# A nanobody against a helical face of FliT

A glutamate projects from one helix of the flagellar protein FliT from Endozoicomonas, with methionine and leucine side chains a turn away. The starting nanobody was modelled against this patch. No binding was measured, and all structures and effects described here are computational predictions.

Target sequence: MKNPDIVKEKLQEAIHNLSTATRNKDWTTLEALDSEARQAIEDALENGSSPSEEVKRLLGDLQMLYQEMISACQLERDHIQEQLMASKRRQAAIDSYQQSDKSRG

Starting nanobody: QVQLVESGGGLVQAGGSLRLSCAASGYTLSRFNNGWYRQAPGKERELVAGILAISGYIYYADSVKGRFTISRDNAKNTVYLQMNSLKPEDTAVYYCAARLPGSGDPDYWGQGTQVTVSS

Structure prediction before any mutation:
Amino acid sequence: MKNPDIVKEKLQEAIHNLSTATRNKDWTTLEALDSEARQAIEDALENGSSPSEEVKRLLGDLQMLYQEMISACQLERDHIQEQLMASKRRQAAIDSYQQSDKSRG
Amino acid sequence: QVQLVESGGGLVQAGGSLRLSCAASGYTLSRFNNGWYRQAPGKERELVAGILAISGYIYYADSVKGRFTISRDNAKNTVYLQMNSLKPEDTAVYYCAARLPGSGDPDYWGQGTQVTVSS
Repeated sequence: MKNPDIVKEKLQEAIHNLSTATRNKDWTTLEALDSEARQAIEDALENGSSPSEEVKRLLGDLQMLYQEMISACQLERDHIQEQLMASKRRQAAIDSYQQSDKSRG
Repeated sequence: QVQLVESGGGLVQAGGSLRLSCAASGYTLSRFNNGWYRQAPGKERELVAGILAISGYIYYADSVKGRFTISRDNAKNTVYLQMNSLKPEDTAVYYCAARLPGSGDPDYWGQGTQVTVSS
């Protein structure tokens, strides 16, 4: 069983870091911050007894924040998701285009 | 119970500025994702700018990025849209909207305020 004060501190830190990254559109650090948040959630849910009311409130805030992050991604979908997926597609397309261009000539 | 009241619209020459206000009552502003939408005649309503409840993340449509600024004042329970460098194509009815986090569409709308930009 994890120390309840450490669980609360981890949840508070996760909310702060994710909120700041989302507000500043710092999508490149979201993967690491998401990993920290998932660990804090797992720690909070491992208890053999019910979480405190404060921990329940923090989990609720974090859930809502994840919904905001999804909305932010959808609002910037063409920019953020296309950036991540398009790096791989763009590289493959450039390679294919350059191969085709060389074949012609 | 929840009411959104827009103000600050009007007639302005191209290149000019306007500031729209959306005063909210019946709820605490910071509990909602807030947005400004606009609808020009014969066109569908489009999201122009938004600000999310918990994170404060801000979105702008590409057509207004760099010219419009959304902000909020929690003490006054008011959301603003500062519109600079206005163009005739910005002519529309502007609506304030509020959406609970996790909701797909806005839950509450204002009645709208007309913005007309003349050349």

Numbering runs sequentially along each chain, without an antibody scheme. The glutamate, target E68, hydrogen bonded to the binder's CDR2 through the backbone of A53, I54 and S55 and the hydroxyl of S55. Binder Y57 and Y59 lay further along the target's surface, and P101 in CDR3 rested on target M64. Each variant was built on the working design, the best so far, and compared with it.

## I54N, S55R and I58K

In this variant, the binder's predicted hold was far weaker, and no reliable pose emerged. Binder I54 had packed against target M64, L65 and E68, while I58 only grazed K25. A polar asparagine probably suited the greasy patch poorly, and arginine could not reproduce the short reach of the S55 hydroxyl to E68.

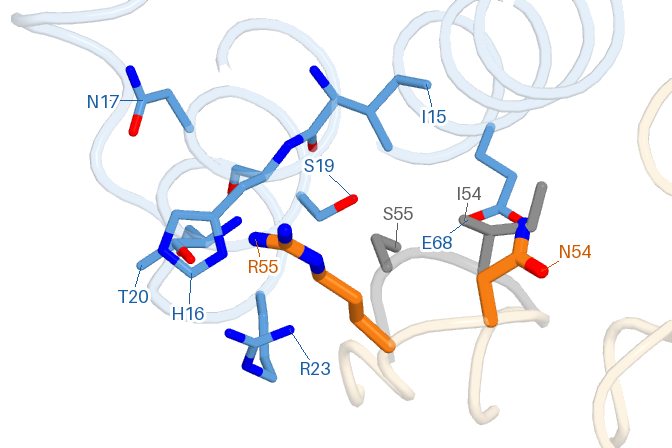
S55R and I54N laid onto the earlier pose near target S19, R23 and E68, with old side chains gray, new ones orange and target residues blue. Only one of the repeated predictions is pictured each time, with dashes for its possible hydrogen bonds; a bond that most other predictions lack is treated as absent in the text.

## I54A and Y57I

Predicted binding after these changes was much weaker, with no settled placement. Binder Y57 had lain against target T22, K25 and A72 and hydrogen bonded to E76. Isoleucine lacks both ring and hydroxyl, and alanine at 54 would cover less of M64 and L65, so either loss could have mattered.

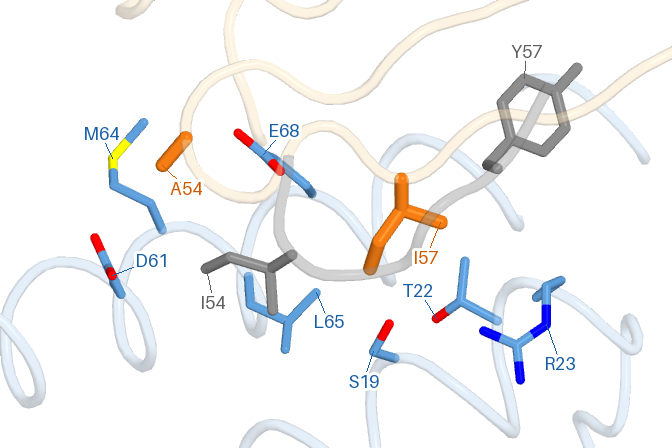
Y57I and I54A with target T22, M64, L65 and E68.

## Y57A and P101F

Carrying this pair, the binder formed a far weaker predicted interaction than the working design and could not be placed confidently. Alanine removed the ring and hydroxyl of Y57, while phenylalanine replaced the compact proline on target M64. Lost packing, crowding or a more flexible CDR3 could each have contributed.

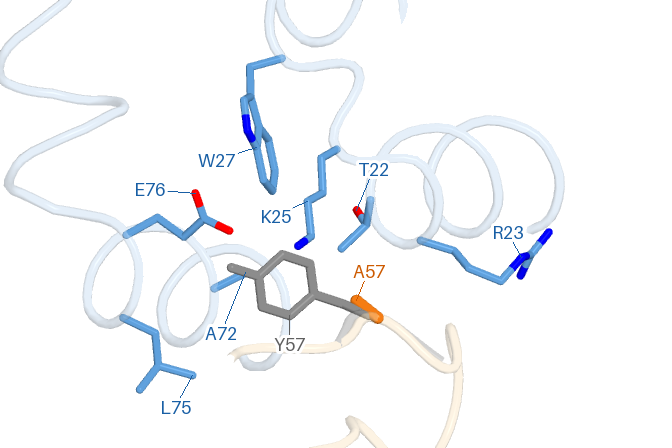
Y57A laid onto the earlier pose, with target T22, K25, A72 and E76.

## G102N

With G102N, the predicted hold tightened. Glycine and asparagine both only brushed target Q67, so the contacts did not explain the gain, though replacing a glycine may have steadied CDR3. G102N was carried forward, and in the new working design binder Y57 also touched target W27, and S55 touched S19.

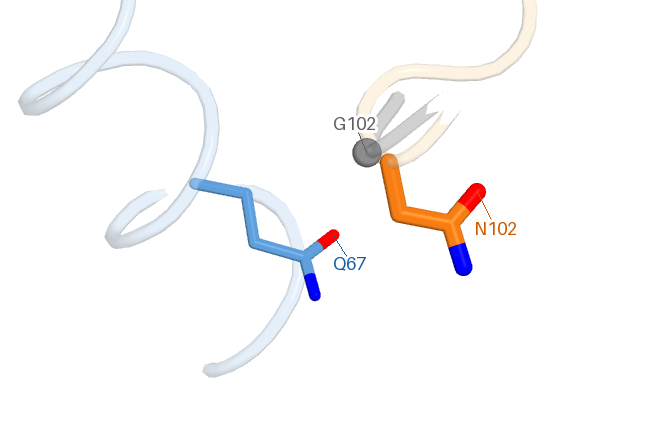
G102N beside target Q67, with the old binder laid onto the new pose.

## L52H, Y57S and D105W

In this variant, the modelled hold was far weaker and the pose uncertain. Binder L52 had packed on target E68, whereas D105 had no lasting contact. Serine kept a hydroxyl at 57, but was probably too short to reach E76 or cover the surface around W27.

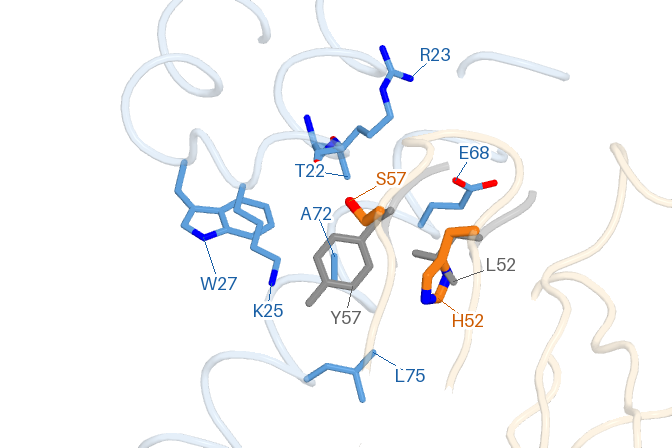
Y57S and L52H laid onto the earlier pose, with target T22, W27, E68 and A72.

## A53Y and Y57D

Binding after these changes was predicted to be much weaker, without a trustworthy pose. Binder A53 had met target E68 through its backbone, an arrangement a bulky tyrosine might disturb. Aspartate at 57 gave up the ring and would bring negative charge toward the target's acidic E76.

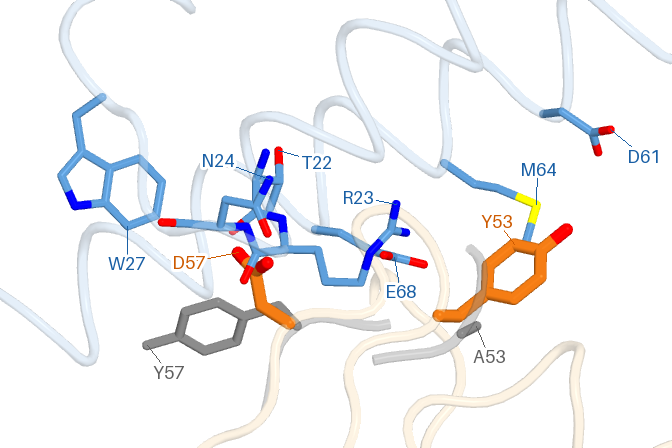
Y57D and A53Y laid onto the earlier pose, with target T22, W27, M64 and E68.

## S55G, P101K and D105E

Carrying these changes, the binder made a far weaker predicted interaction and found no definite position. Glycine removed the S55 hydroxyl that bonded to target E68, and lysine put a flexible, charged chain where proline had met M64. Both seem likelier causes than the conservative change at 105, away from the contacts.

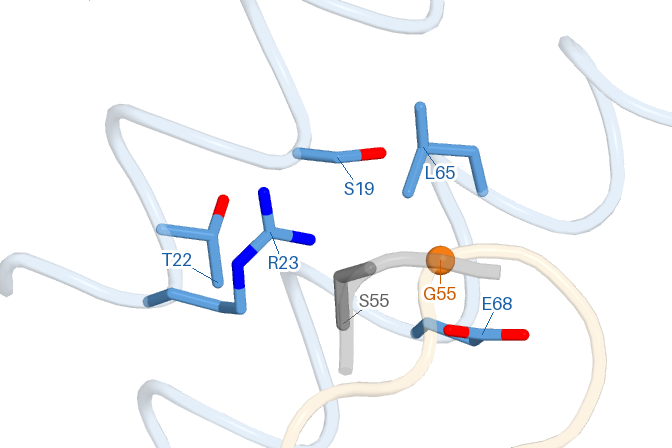
S55G with target S19, T22, R23 and E68.

## N33H, S55L and D105E

With these changes, the predicted hold loosened sharply, leaving the pose unresolved. Binder N33 had only skimmed target E68, but S55 had bonded to it and nestled against S19 and T22. Leucine offers no side-chain hydrogen bond and may have been too large there.

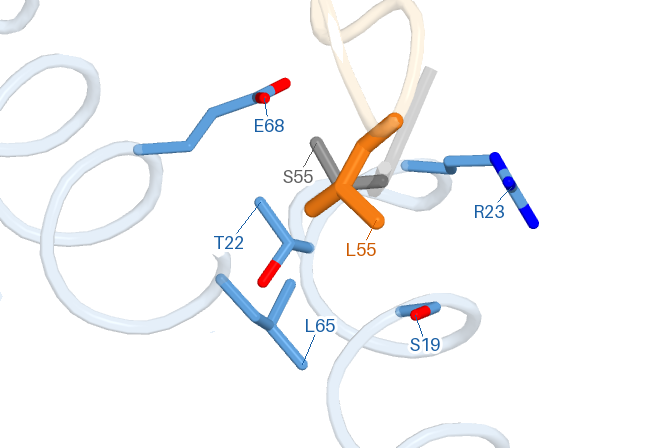
S55L with target S19, T22, R23 and E68.

## I54A, G56D and I58G

In this variant, the computed hold was much weaker, and no convincing complex formed. Binder G56 had lightly touched target R23 and E68, and I58 had no steady partner. Alanine again shortened the side chain on M64 and L65, while moving a glycine from 56 to 58 may have reshaped the CDR2 turn.

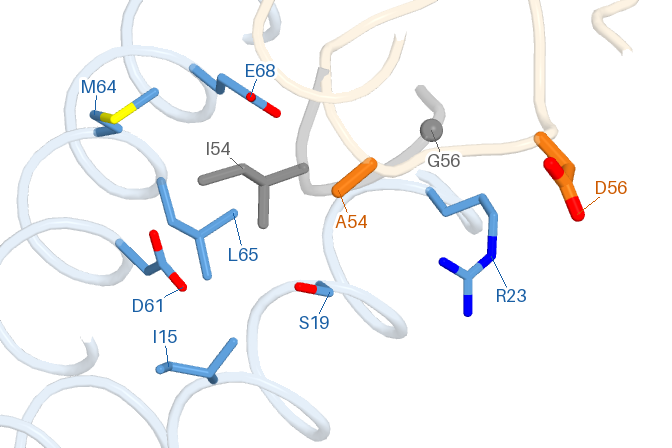
I54A and G56D laid onto the earlier pose, with target R23, M64, L65 and E68.

## A53G and I54L

Predicted binding after this pair was stronger. Both binder positions kept their backbone bonds to target E68. Leucine packed on D61 and M64, where isoleucine had covered M64, L65 and E68, and binder S55 lost its contact with S19. The loop may have settled more comfortably around the glutamate, although neither change could be credited alone. Both were carried forward.

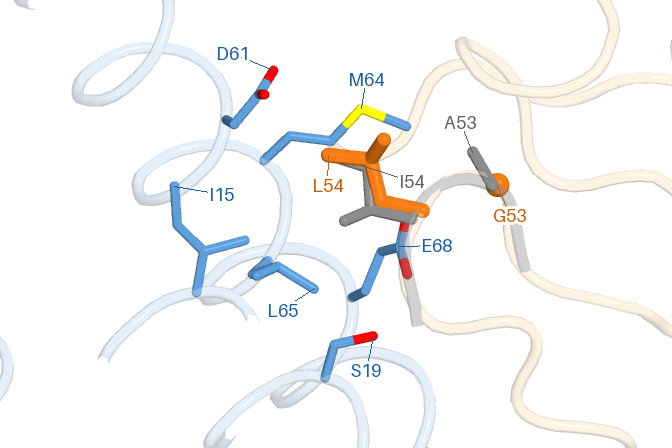
I54L and A53G with target D61, M64, L65 and E68.

## R99K

Carrying R99K, the binder formed a predicted interaction that roughly matched that of the working design. Arginine had hydrogen bonded to target S71, which lysine scarcely reached. That bond apparently contributed little, and the working design kept R99.

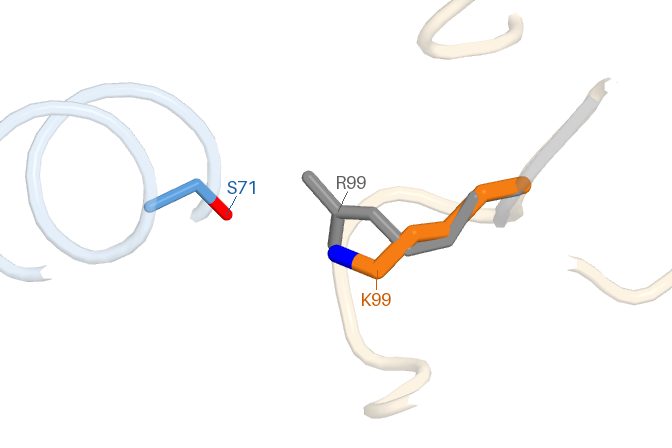
R99K beside target S71.

## N33Y, G56Q and N102I

With these changes, the predicted hold loosened greatly. Binder Y33 lost asparagine's light contacts with target E68 and S71, Q56 brushed R23 and E68 as glycine had, and I102 packed on Q67. Elsewhere, binder D62 gained a hydrogen bond to target Q83, and Y57 left W27. These modest shifts did not explain so large a drop, though losing the glycine may have strained CDR2.

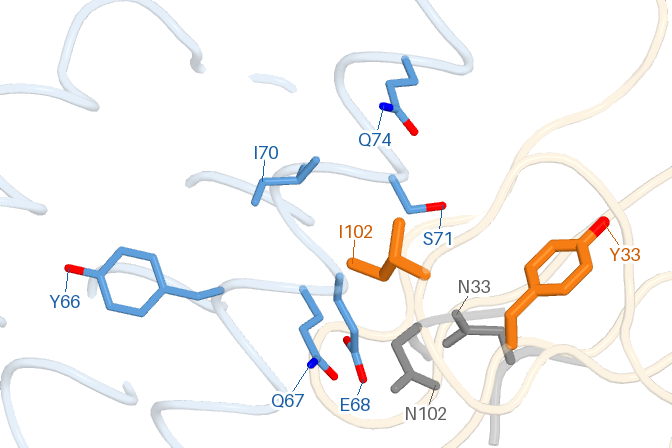
N102I and N33Y with target Q67, E68 and S71.

## G53R, L54Y and Y59S

In this variant, the predicted hold was far weaker, with no dependable pose. Larger side chains at 53 and 54 may have crowded the binder's backbone away from target E68. Serine at 59 also removed the ring that had rested on target L75.

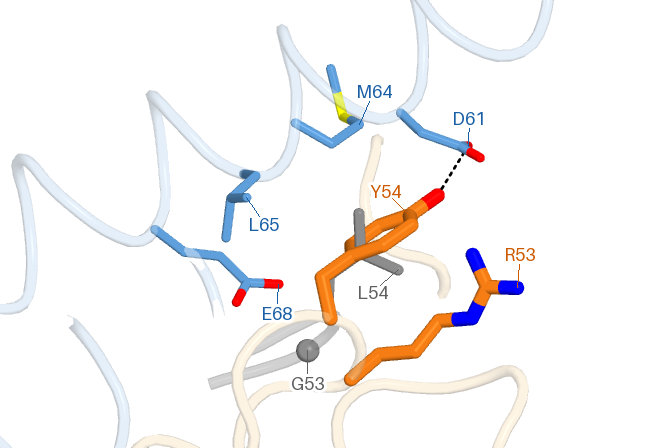
L54Y and G53R with target D61, M64, L65 and E68.

## Y59H

Modelled binding after Y59H was about the same. Histidine packed on target L75 as tyrosine had, suggesting that a flat ring was enough and the hydroxyl was dispensable. The working design kept Y59.

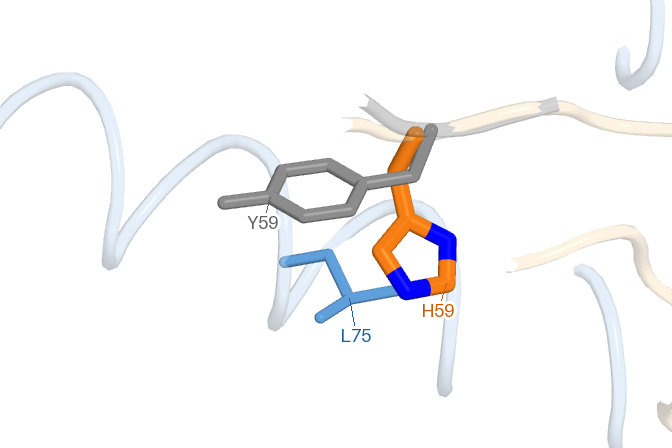
Y59H beside target L75.

## R31T and S55G

Carrying this pair, the binder made a much weaker predicted interaction, and its placement was unclear. Binder R31 had formed a salt bridge with target D61, which neutral threonine cannot make. Glycine again removed the hydroxyl bonded to E68, so the cost could not be assigned to either change.

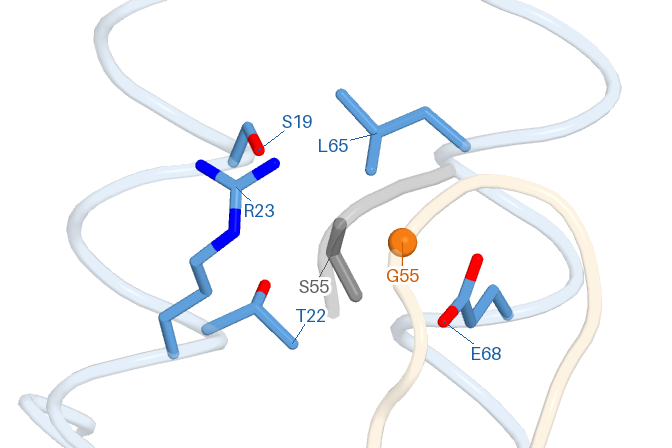
S55G with target S19, T22, R23 and E68.

## R31H, L52R and L54F

With these changes, the computed hold loosened markedly, and no clear pose remained. Histidine, shorter and mostly neutral, was a poor substitute in the bridge to target D61. Arginine put charge where binder L52 had packed on E68 and A72, and phenylalanine may have been too broad for leucine's place against D61 and M64.

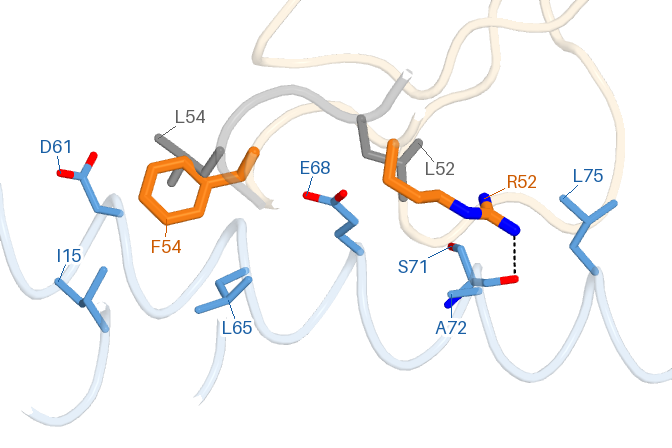
L54F and L52R with target D61, L65, E68 and A72.

## L54I, I58D and R99Y

In this variant, the predicted hold was essentially unchanged. Binder I54 added packing on target L65 and E68, D58 still grazed K25, and Y99 lost the bond to S71. Binder Y57 gained L75, while D62 lost a hydrogen bond to H79 and P101 left M64. Gains and losses may have cancelled, and none of the changes was kept.

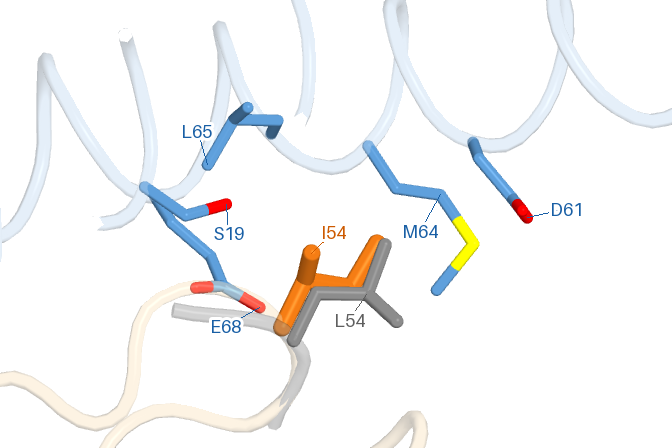
L54I with target D61, M64, L65 and E68.

## F32L, L52Y and L100S

Predicted binding after these changes was stronger. Binder Y52 kept leucine's packing on target E68 and A72 and extended to S71, adding a hydrogen bond. Position 32 still only skimmed M64 and position 100 stayed clear of the target, while binder D62 gained packing on H79, and P101 on E68. The tyrosine was the most plausible contributor, though it was never tested alone. All three were carried forward.

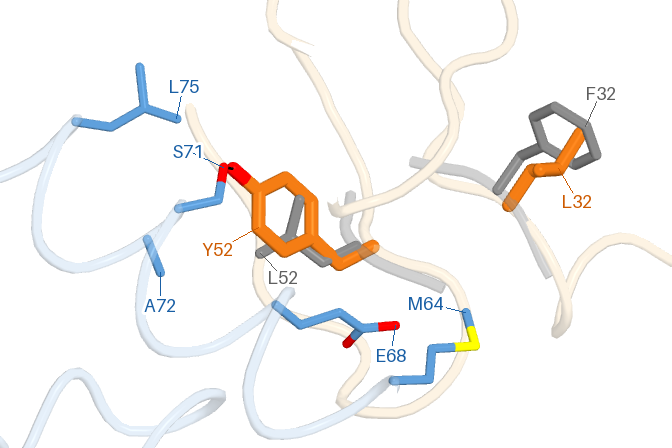
L52Y and F32L with target M64, E68, S71 and A72.

## The resulting design

The best design combined F32L, L52Y, A53G, I54L, L100S and G102N. It was predicted to bind far better than the start, with moderate confidence in its interface. In this model, binder L54 also reached target L65, and both P101 and N102 packed on Q67.

Final nanobody: QVQLVESGGGLVQAGGSLRLSCAASGYTLSRLNNGWYRQAPGKERELVAGIYGLSGYIYYADSVKGRFTISRDNAKNTVYLQMNSLKPEDTAVYYCAARSPNSGDPDYWGQGTQVTVSS

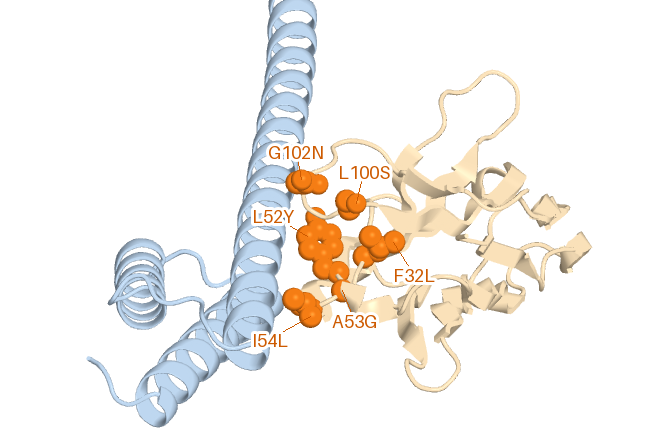
The final complex, with the target pale blue, the binder pale orange and side chains that differ from the start as orange spheres.

## What this target wants

The predictions favor a CDR2 that wraps its backbone around target E68, with a small residue at binder position 53, leucine or isoleucine at 54 against M64 and L65, and serine at 55 to bond to the glutamate. They favor tyrosine on either side, at 52 to reach target S71 and at 57 to lie across T22, K25, W27 and A72 and bond to E76.

Around this core, the models favor a ring at binder position 59 on target L75, arginine at 31 paired with D61, proline at 101 on M64 and asparagine at 102 beside Q67. Positions 58 and 99 appeared more tolerant.

The predictions argue against bulk at 53, against alanine, asparagine or aromatics at 54, and against replacing S55, G56 or Y57. Those changes always came with others, so the individual penalties remain inferences.